# Mutating a Minibinder Against an AAA+ ATPase Domain: A Worked Example

The target is an AAA+ ATPase domain-containing protein from Pseudomonadota.

Target sequence: MLLQNETLTPAARKHFSLFRNPFSDDINSRDDVFLSPDIRLCRELLWDVAKNGGFCALVGESGSGKTTIREELLERIRREGAPVIVIEPYILAMEDNDVKGKTLKSAQIAETIISALDPSASLKRTPHARFKQLHDLLKASYKSGNTHVLIIEEAHSLPVATLKHLKRFRELKDGYARLLGVVLIGQPELKIKLSAHNPEVREVVQRCEVVELEPLDRHLVEYVAHKIARVGGRAEDIFEPEAFDAIRTKLTRTVRGGKAVDAISICYPLVVNNLLARAMNIAADIAAVKINADLIMEAV

Starting minibinder, the first working design: MELVEFKSEVTADDGRKPEKFLVLIYRKGDKLVELVRKFGEAVYEGSIPYSDVEEVKFKFKYRDVEYTVIAKRTQ

The two are predicted to dock like this:
Amino acid sequence: MLLQNETLTPAARKHFSLFRNPFSDDINSRDDVFLSPDIRLCRELLWDVAKNGGFCALVGESGSGKTTIREELLERIRREGAPVIVIEPYILAMEDNDVKGKTLKSAQIAETIISALDPSASLKRTPHARFKQLHDLLKASYKSGNTHVLIIEEAHSLPVATLKHLKRFRELKDGYARLLGVVLIGQPELKIKLSAHNPEVREVVQRCEVVELEPLDRHLVEYVAHKIARVGGRAEDIFEPEAFDAIRTKLTRTVRGGKAVDAISICYPLVVNNLLARAMNIAADIAAVKINADLIMEAV
Amino acid sequence: MELVEFKSEVTADDGRKPEKFLVLIYRKGDKLVELVRKFGEAVYEGSIPYSDVEEVKFKFKYRDVEYTVIAKRTQ
Repeated sequence: MLLQNETLTPAARKHFSLFRNPFSDDINSRDDVFLSPDIRLCRELLWDVAKNGGFCALVGESGSGKTTIREELLERIRREGAPVIVIEPYILAMEDNDVKGKTLKSAQIAETIISALDPSASLKRTPHARFKQLHDLLKASYKSGNTHVLIIEEAHSLPVATLKHLKRFRELKDGYARLLGVVLIGQPELKIKLSAHNPEVREVVQRCEVVELEPLDRHLVEYVAHKIARVGGRAEDIFEPEAFDAIRTKLTRTVRGGKAVDAISICYPLVVNNLLARAMNIAADIAAVKINADLIMEAV
Repeated sequence: MELVEFKSEVTADDGRKPEKFLVLIYRKGDKLVELVRKFGEAVYEGSIPYSDVEEVKFKFKYRDVEYTVIAKRTQ
């Protein structure tokens, strides 16, 4: 990501008559989330895993909307009153420092599950007893009407040994009922780790749907229109039609010295947000009525 | 990978009461992927070359019963 973070200034909000920043991280209602076709696919897969158990992976570059999709899942659970218990072991992101002997990461997952279901529980001493403990807790919670989903962010940083152990968590059952869904969220390296050609994880990946978030390119106009509409504006009042082609062009040039066939899009939501915030700030500074292609190309 | 909007009907070929399945049809590169899920796992995955077809018809087997899916594009 080469674009610097940019915040829409109060002057730019006034200039375009917007009642709040269209590019803030805050989700104030379900209508704030843009549901592109790839996000809708991810939404359906995550929902199925959260409700029915199983295993899926959400893969995307930084700024592709992975966090937004996780937050939308949590909001959907709340909004629909779904009896889904979400379990999120955050500590895995802090272990990129080459700490040895990492069966501890699997043990931390087990501890997180137990603590989520019974905060007062004393952890059993042995791995076998602890796994039985969490299995019994999940069964009791399921019989009370709950389902459970384990969400692991930054999963591209997981050791292969931890990935192999996820099969055991995923396969926790009471009869036909899977007790725990597993959702992995990470950068594209995760897709490689979960490849069916990697024999160390083959058993884990056979039933894992891996979904990759793609750049906005074909849905860019709809995305921008959605973001502006949520804050009281109309995209056609702010942007000339040719500005959107300029955005795609500006965000396609990625490899120095590379050939055109090697060009890739970086037209991800975060990158678009930063570019548009910068362009709108410039437009306000020069009192431009609309943002045209030249202004997009000038925004750095 | 992009969801393509289809409205799907699933029928058992032996005439029994249909089980509930999740059917997802999505674009993956130059392919249209047909995914059927039950109990949080894929029970069928197929693909055809991507096109703007109005209807997709395919079959799958689950617990020794054959099912037919007819999916009609809504957009």

The structures and outcomes below were all computed, by predicting each complex and scoring its binding interface; none was measured in a laboratory.

1. The M1N + L3W mutant was predicted to bind far worse than the working design, which stayed as it was. Both positions lie in the binder's N-terminal loop. Met1 had packed against the target's Val211 and made a backbone hydrogen bond to Glu214, while Leu3 had paired backbone to backbone with the target's Pro37 and packed on Arg40 and Leu41. The mutant's predicted pose was too uncertain for its new contacts to be read. Polar Asn1 probably suited greasy Val211 less well than methionine did, but the two mutations were not tested apart.

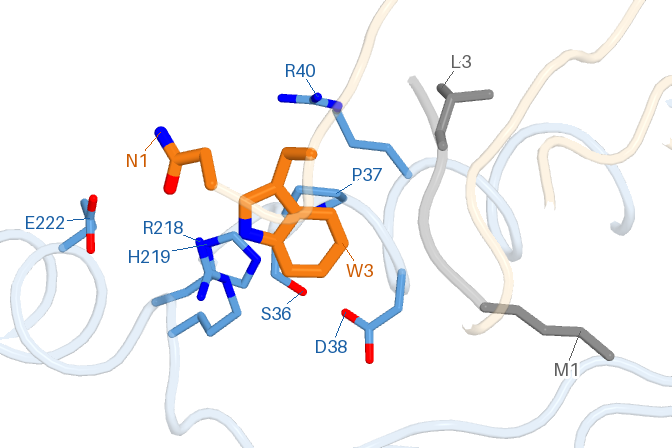
Close-up of M1N + L3W laid onto the earlier design's pose, with the old side chains in gray, the new ones in orange and target residues, including Pro37, Asp38 and Arg40, in blue. Here and below, any dashes link polar atoms that lie close in one sampled model; the text follows the consensus of the predictions, so the two can differ.

2. With M1F + E2R + A42V, predicted affinity fell sharply, and none of the three mutations was kept. Met1 had its contacts with the target's Val211 and Glu214. Its neighbor Glu2 packed on the target's Pro37 but sat near Glu214, a residue of the same charge. Ala42, on the binder's fourth strand, only brushed the target's Arg207 and Glu209. No reliable placement emerged for the mutant. On charge alone, Arg2 might have been expected to suit Glu214, so the contacts do not explain this result.

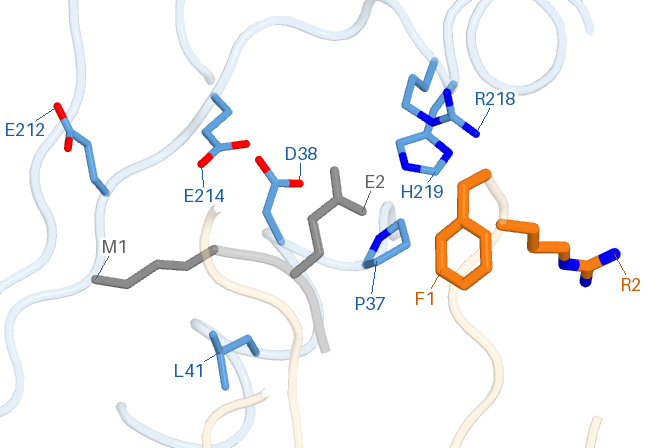
Close-up of M1F and E2R laid onto the earlier design's pose, with target residues including Pro37, Leu41, Glu214 and Arg218.

3. L35I + R37H, two mutations on the binder's third strand, gave a mutant expected to be a much weaker binder, so Leu35 and Arg37 remained. Leu35 had packed on the target's Glu209. Arg37 had done more, forming salt bridges with the target's Asp48 and Glu209 and packing on Leu45. The model could not settle on a pose for the mutant. A likely contributor is charge: histidine is smaller than arginine and mostly neutral, so it is a poorer partner for two acidic residues.

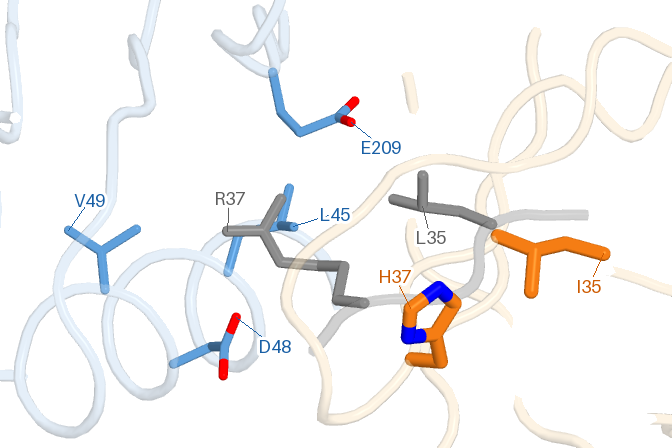
Close-up of L35I and R37H laid onto the earlier design's pose, with the target's Leu45, Asp48, Val49 and Glu209.

4. The L3F + Y26D mutant ranked far below the working design, which again went forward unchanged. Leu3 held its place in the N-terminal loop through the target's Pro37, Arg40 and Leu41, and Tyr26, on the binder's second strand, packed on the same Leu41. The mutant's own contacts could not be assigned with any confidence. Asp26 would have set a charged group against a greasy leucine, which may have been costly, though the share owed to Phe3 is unknown.

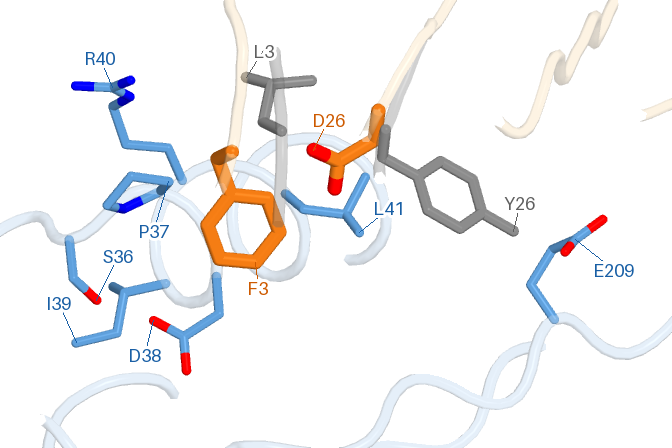
Close-up of L3F and Y26D laid onto the earlier design's pose, with target residues including Pro37, Arg40 and Leu41.

5. E5K + E41Q was computed to be favorable, and the mutant became the working design, carrying Lys5 and Gln41. In the N-terminal loop, Glu5 had formed a salt bridge with the target's Arg40; Lys5 instead placed a like charge beside it. On the fourth strand, Glu41 had formed salt bridges with the target's Arg178 and Arg207 and packed on both. Gln41 kept only Arg178, through packing and a hydrogen bond. On paper both mutations gave up attractive charge pairs, so the listed contacts do not explain the gain, nor do they show which mutation produced it.

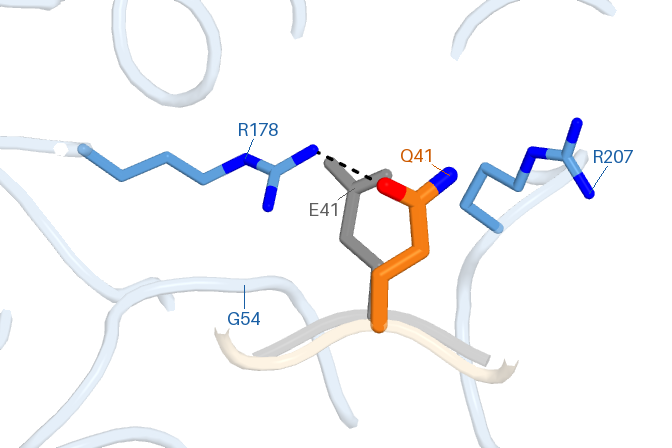
Close-up of E41Q, with the target's Gly54, Arg178 and Arg207.

6. Next came E2Y + Y26V + F39H, a mutant predicted to impair binding severely; all three mutations were dropped. In the working design Glu2 also formed a salt bridge with the target's Arg218 and a hydrogen bond to His219. Tyr26 packed on the target's Leu41, and Phe39, in a loop, offered a backbone hydrogen bond to Arg178. The mutant had no dependable pose from which to read replacements. Uncharged Tyr2 could not have kept the salt bridge to Arg218, which may be part of the loss.

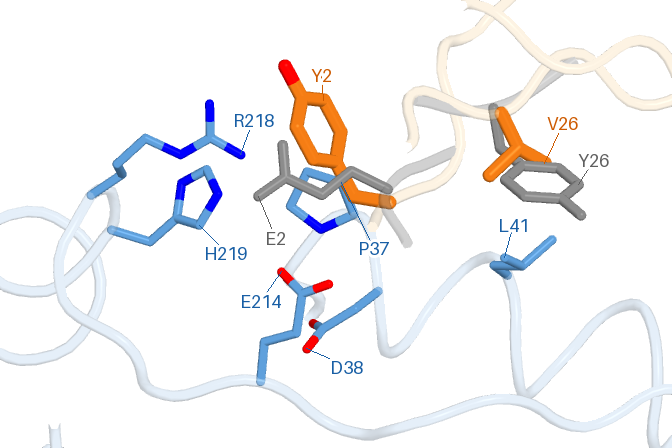
Close-up of E2Y and Y26V laid onto the earlier design's pose, with target residues including Pro37, Leu41, Arg218 and His219.

7. The pair L24M + F39Y was computed to be strongly unfavorable, and the working design kept Leu24 and Phe39. Leu24, on the second strand, had packed on the target's Leu41, Glu44 and Leu45. Phe39 contributed its backbone hydrogen bond to the target's Arg178. Here too the predicted pose was not trustworthy. Both replacements were fairly conservative in size and character, and the contacts give no clear reason for so large a drop.

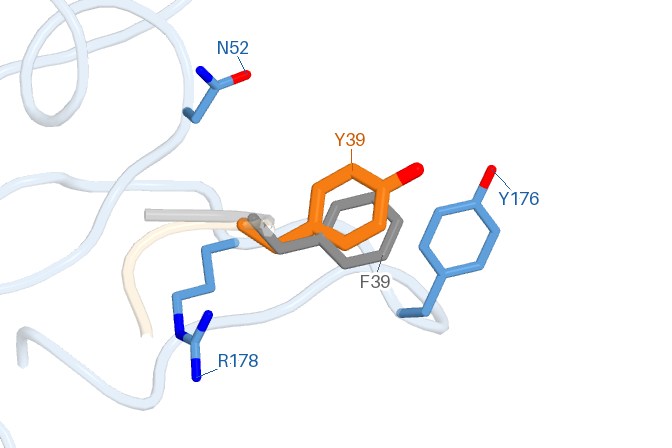
Close-up of F39Y laid onto the earlier design's pose, with the target's Asn52, Tyr176 and Arg178.

8. The mutant F39N + Q41E ranked higher than the working design and replaced it, so Asn39 and Glu41 were carried forward alongside Lys5. Asn39 kept the backbone hydrogen bond to the target's Arg178 that Phe39 had made. Glu41, the residue originally found there, exchanged glutamine's hydrogen bond to Arg178 for a salt bridge while still packing on it. Elsewhere, Glu2 now also packed on the target's His219. Opposite charges at position 41 may have helped, but Gln41 had itself arrived with an improvement, and the part played by Asn39 was not isolated.

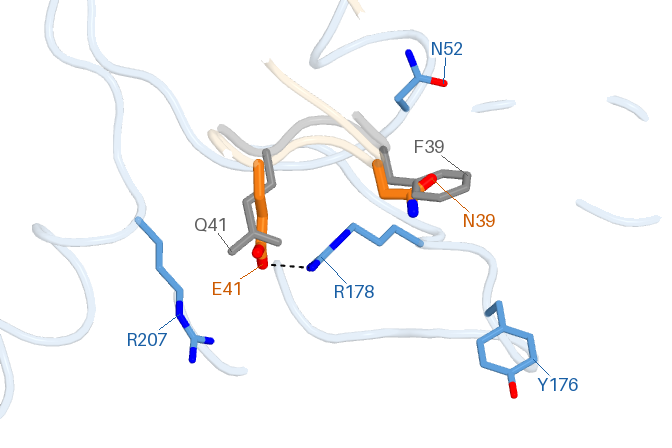
Close-up of F39N and Q41E, with the target's Asn52, Tyr176, Arg178 and Arg207.

9. E2D + I25F produced a mutant expected to bind far more weakly, and neither mutation was retained. Glu2 had packed on the target's Pro37 and His219, with a salt bridge to Arg218 and a hydrogen bond to His219, despite lying near like-charged Glu214. Asp2 held no steady contact with the target, and the whole binder settled in a different pose. Residue 25, on the second strand, had no steady target contact before or after. Aspartate carries the same charge on a shorter side chain, so reach may have mattered at position 2.

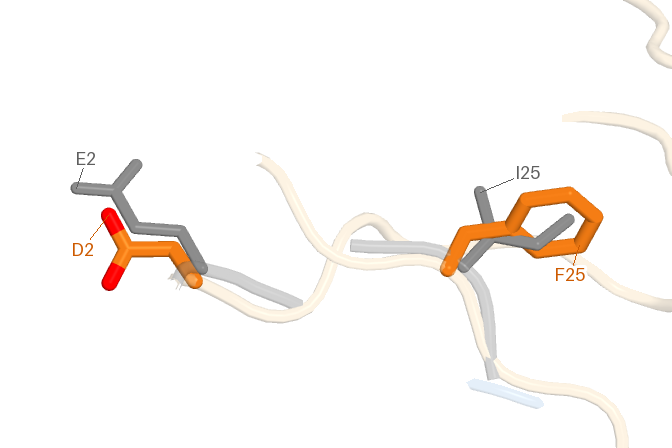
Close-up of E2D and I25F with the old binder laid onto the new pose, where no target residue is close enough to be drawn.

10. When K5E + I25F + E45Q were combined, predicted affinity rose, and all three mutations entered the working design. Glu5 restored the salt bridge with the target's Arg40 where Lys5 had put a like charge. Phe25 again had no steady contact with the target. On the fourth strand, Glu45 had sat near the target's like-charged Glu209, whereas Gln45 only grazed it. Met1 gained packing on the target's Leu41 as Leu24 lost its own contact there. Better charge matching at positions 5 and 45 is a reasonable inference, but the three effects cannot be separated.

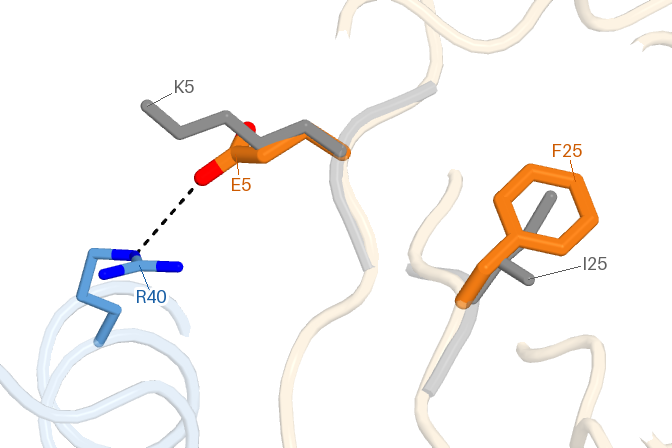
Close-up of K5E and I25F, with the target's Arg40.

11. The E2L + L3F + Y26F mutant was predicted to bind far worse, so the working design stood. This time the contacts could be read. Phe3 kept the backbone pairing with the target's Pro37 and even spread its packing to Pro37 and Glu44, in addition to Arg40 and Leu41. Phe26 still packed on Leu41. Leu2, however, touched only Pro37, having lost the salt bridge to Arg218 and the contacts with His219. The loss of charge at position 2 is the most visible deficit, although the other two mutations may have contributed.

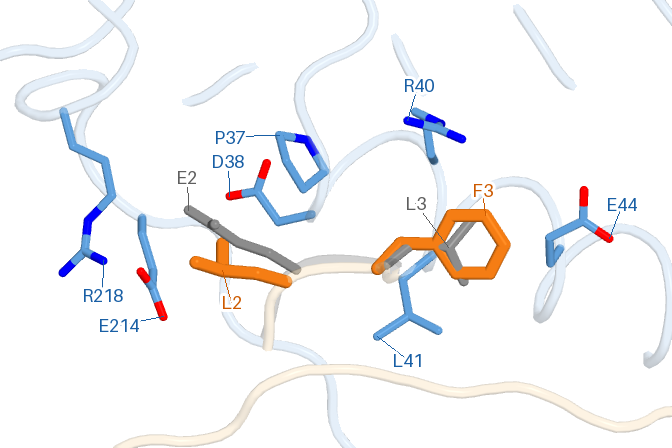
Close-up of E2L and L3F, with target residues including Pro37, Arg40, Leu41 and Arg218.

12. Y26F + E41K ranked far lower than the working design, and both original residues stayed. Phe26 packed on the target's Leu41 just as Tyr26 had. At position 41 the change was starker: glutamate's salt bridge with the target's Arg178 gave way to a lysine of like charge beside it. That repulsion is the likeliest visible cause, though removing the tyrosine's hydroxyl could also have counted.

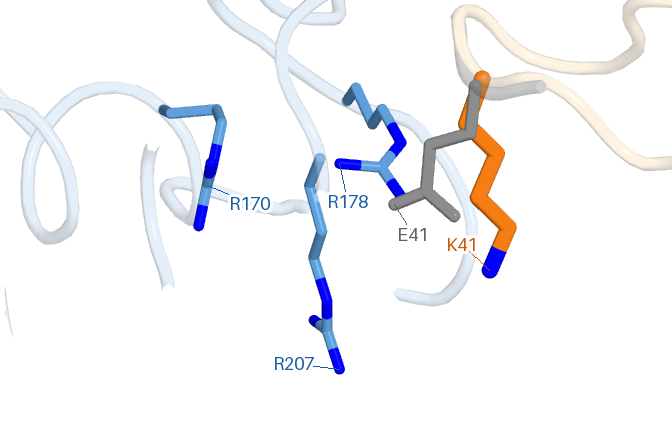
Close-up of E41K, with the target's Arg170, Arg178 and Arg207.

13. For E2Y + Y26I the prediction was a large loss of affinity, and the mutant was set aside. Ile26 still packed on the target's Leu41. Tyr2 packed on the target's Pro37 and Asp38, but the salt bridge to Arg218 and both contacts with His219 were gone. A neutral aromatic ring seems a poor substitute for glutamate's charge here, with the caveat that position 26 changed as well.

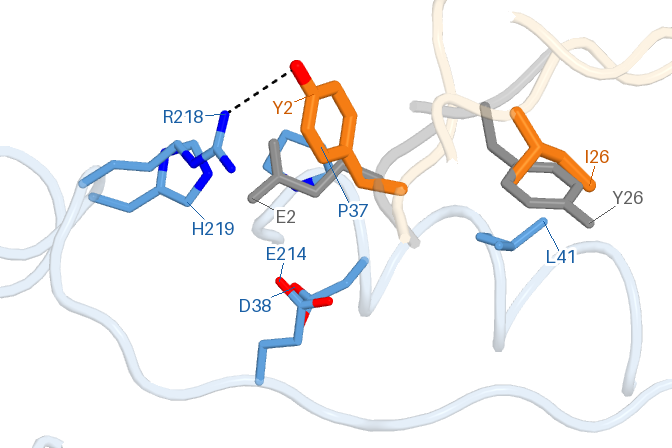
Close-up of E2Y and Y26I, with target residues including Pro37, Asp38, Leu41 and Arg218.

14. R37K + A42I + E41K was computed to be highly unfavorable, leaving the working design untouched. Arg37 had bridged the target's Asp48 and Glu209 and packed on Leu45; Glu41 had its salt bridge with Arg178; and Ala42 now paired backbone to backbone with the target's Arg207. No secure pose was found for the mutant. Lys41 would again have brought a positive charge toward Arg178, a plausible part of the problem, but three simultaneous mutations allow no firmer assignment.

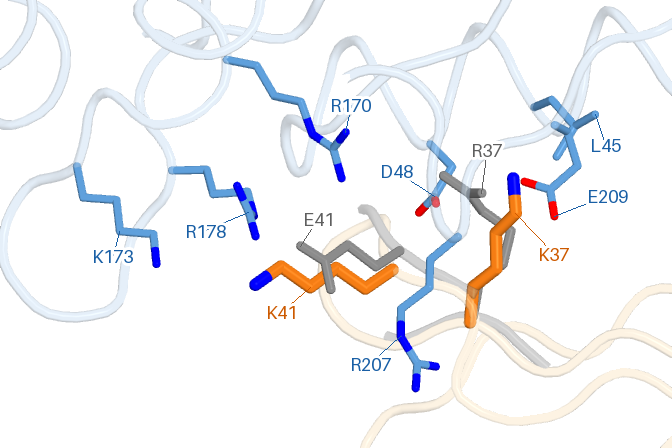
Close-up of R37K and E41K laid onto the earlier design's pose, with target residues including Asp48, Arg178 and Glu209.

15. The L24I + A42G mutant was expected to be a far weaker binder, and it was not adopted. Leu24 had packed on the target's Glu44 and Leu45; Ile24 kept only Leu45. Gly42 retained a backbone hydrogen bond to the target's Arg207. Met1 also shifted, losing Leu41 and gaining Val210. These changes look modest beside the size of the drop, which the contacts do not fully explain.

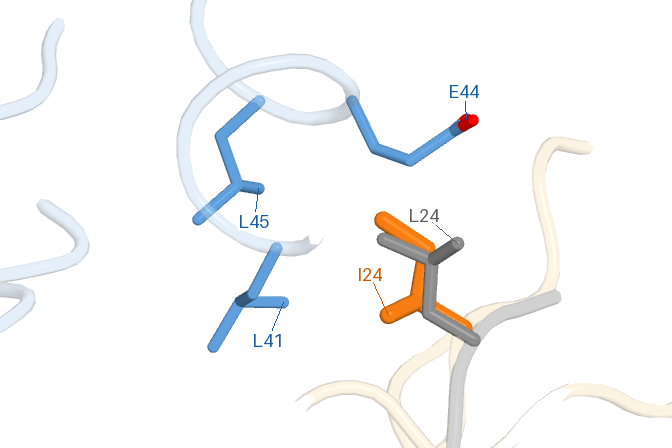
Close-up of L24I, with the target's Leu41, Glu44 and Leu45.

16. M1E + Q45E was predicted to impair binding greatly, and Met1 and Gln45 were kept. Met1 had packed on the target's Leu41 and Val211 and made its backbone hydrogen bond to Glu214. In the mutant the binder took up a different pose, with Glu1 just grazing the target's Lys124 and Glu45 making no steady contact. An acidic side chain was probably unwelcome in the greasy, partly acidic surroundings of Met1, but the effect of Q45E was not separated.

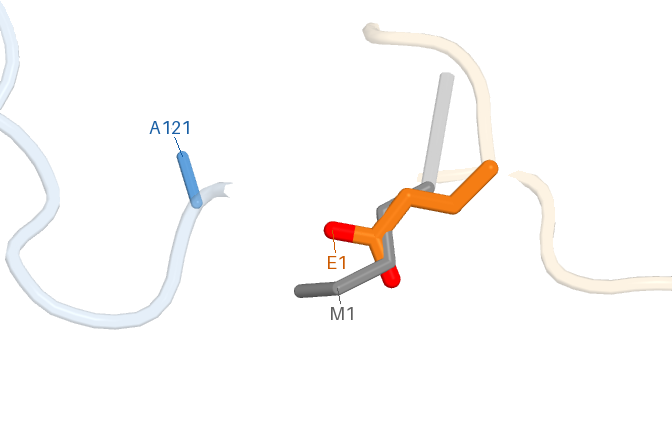
Close-up of M1E with the old binder laid onto the new pose, with the target's Ala121.

17. L24M + R37K ranked lower than the working design, a plain loss rather than a severe one, and was not carried forward. Met24 kept the target's Leu45 but lost Glu44. Lys37 preserved the salt bridges with the target's Asp48 and Glu209 and packed on Asp48, yet gave up packing on Leu45. Keeping the positive charge may have limited the damage, though the two mutations were made together.

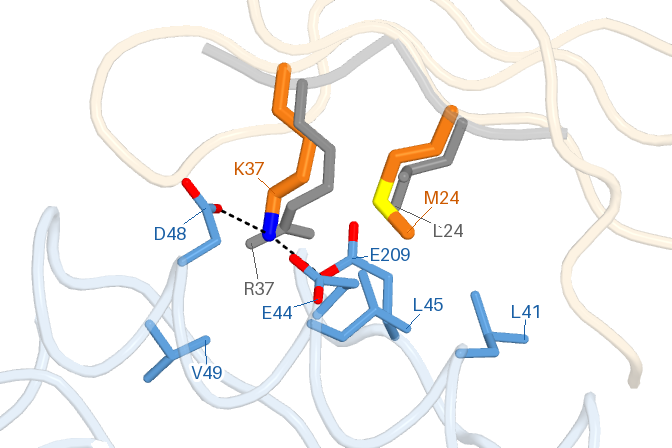
Close-up of L24M and R37K, with target residues including Leu45, Asp48 and Glu209.

The best design overall was therefore the mutant from trial 10, which ranked far higher than the starting design. It differs from the start by I25F + F39N + E45Q, since positions 5 and 41 had returned to glutamate.

Final design: MELVEFKSEVTADDGRKPEKFLVLFYRKGDKLVELVRKNGEAVYQGSIPYSDVEEVKFKFKYRDVEYTVIAKRTQ

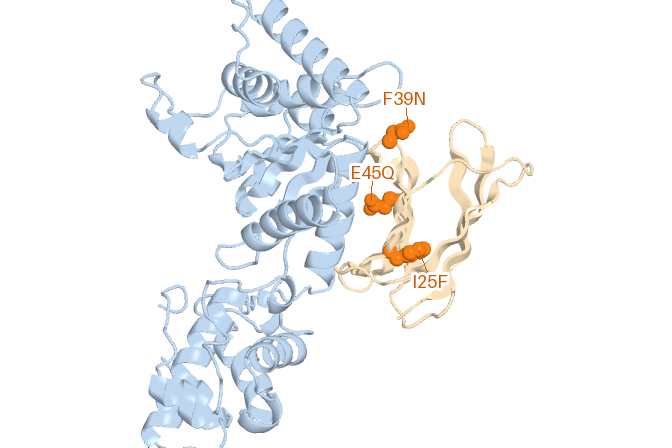
The whole final complex, with the target in pale blue, the binder in pale orange and the side chains that differ from the start as orange spheres.

What this target wants, as far as the predictions show, is a greasy center framed by well-matched charges. Around the target's Leu41 and Leu45, they favor Met1, Leu3, Leu24 and Tyr26. Every replacement tried at these positions belonged to a losing mutant, including those that kept much of the packing, so hydrophobic character alone does not seem to be enough. Leu35, packed on Glu209, was tested only once, alongside R37H.

The charged positions give clearer guidance. The predictions favor glutamate at position 2, facing the target's Arg218 and His219: arginine, tyrosine, leucine and even aspartate all came with large losses, though always with partner mutations. They favor arginine at position 37, facing Asp48 and Glu209, with lysine a doubtful substitute and histidine a poorer prospect. At position 41, near Arg178, glutamate and glutamine each accompanied a gain, while lysine appeared only in heavy losses and is best avoided. Position 5, near Arg40, is less settled, because lysine and glutamate each arrived with an improvement; glutamate is the better match on charge.

At the edges, Asn39 and Ala42 serve mainly through their backbones, to Arg178 and Arg207, and the larger or smaller residues tried at 42 did not help. Gln45 avoids placing a negative charge near Glu209. Phe25 touches no target residue steadily, so its value remains open. Most mutations were tested in company, so these are preferences to test one at a time.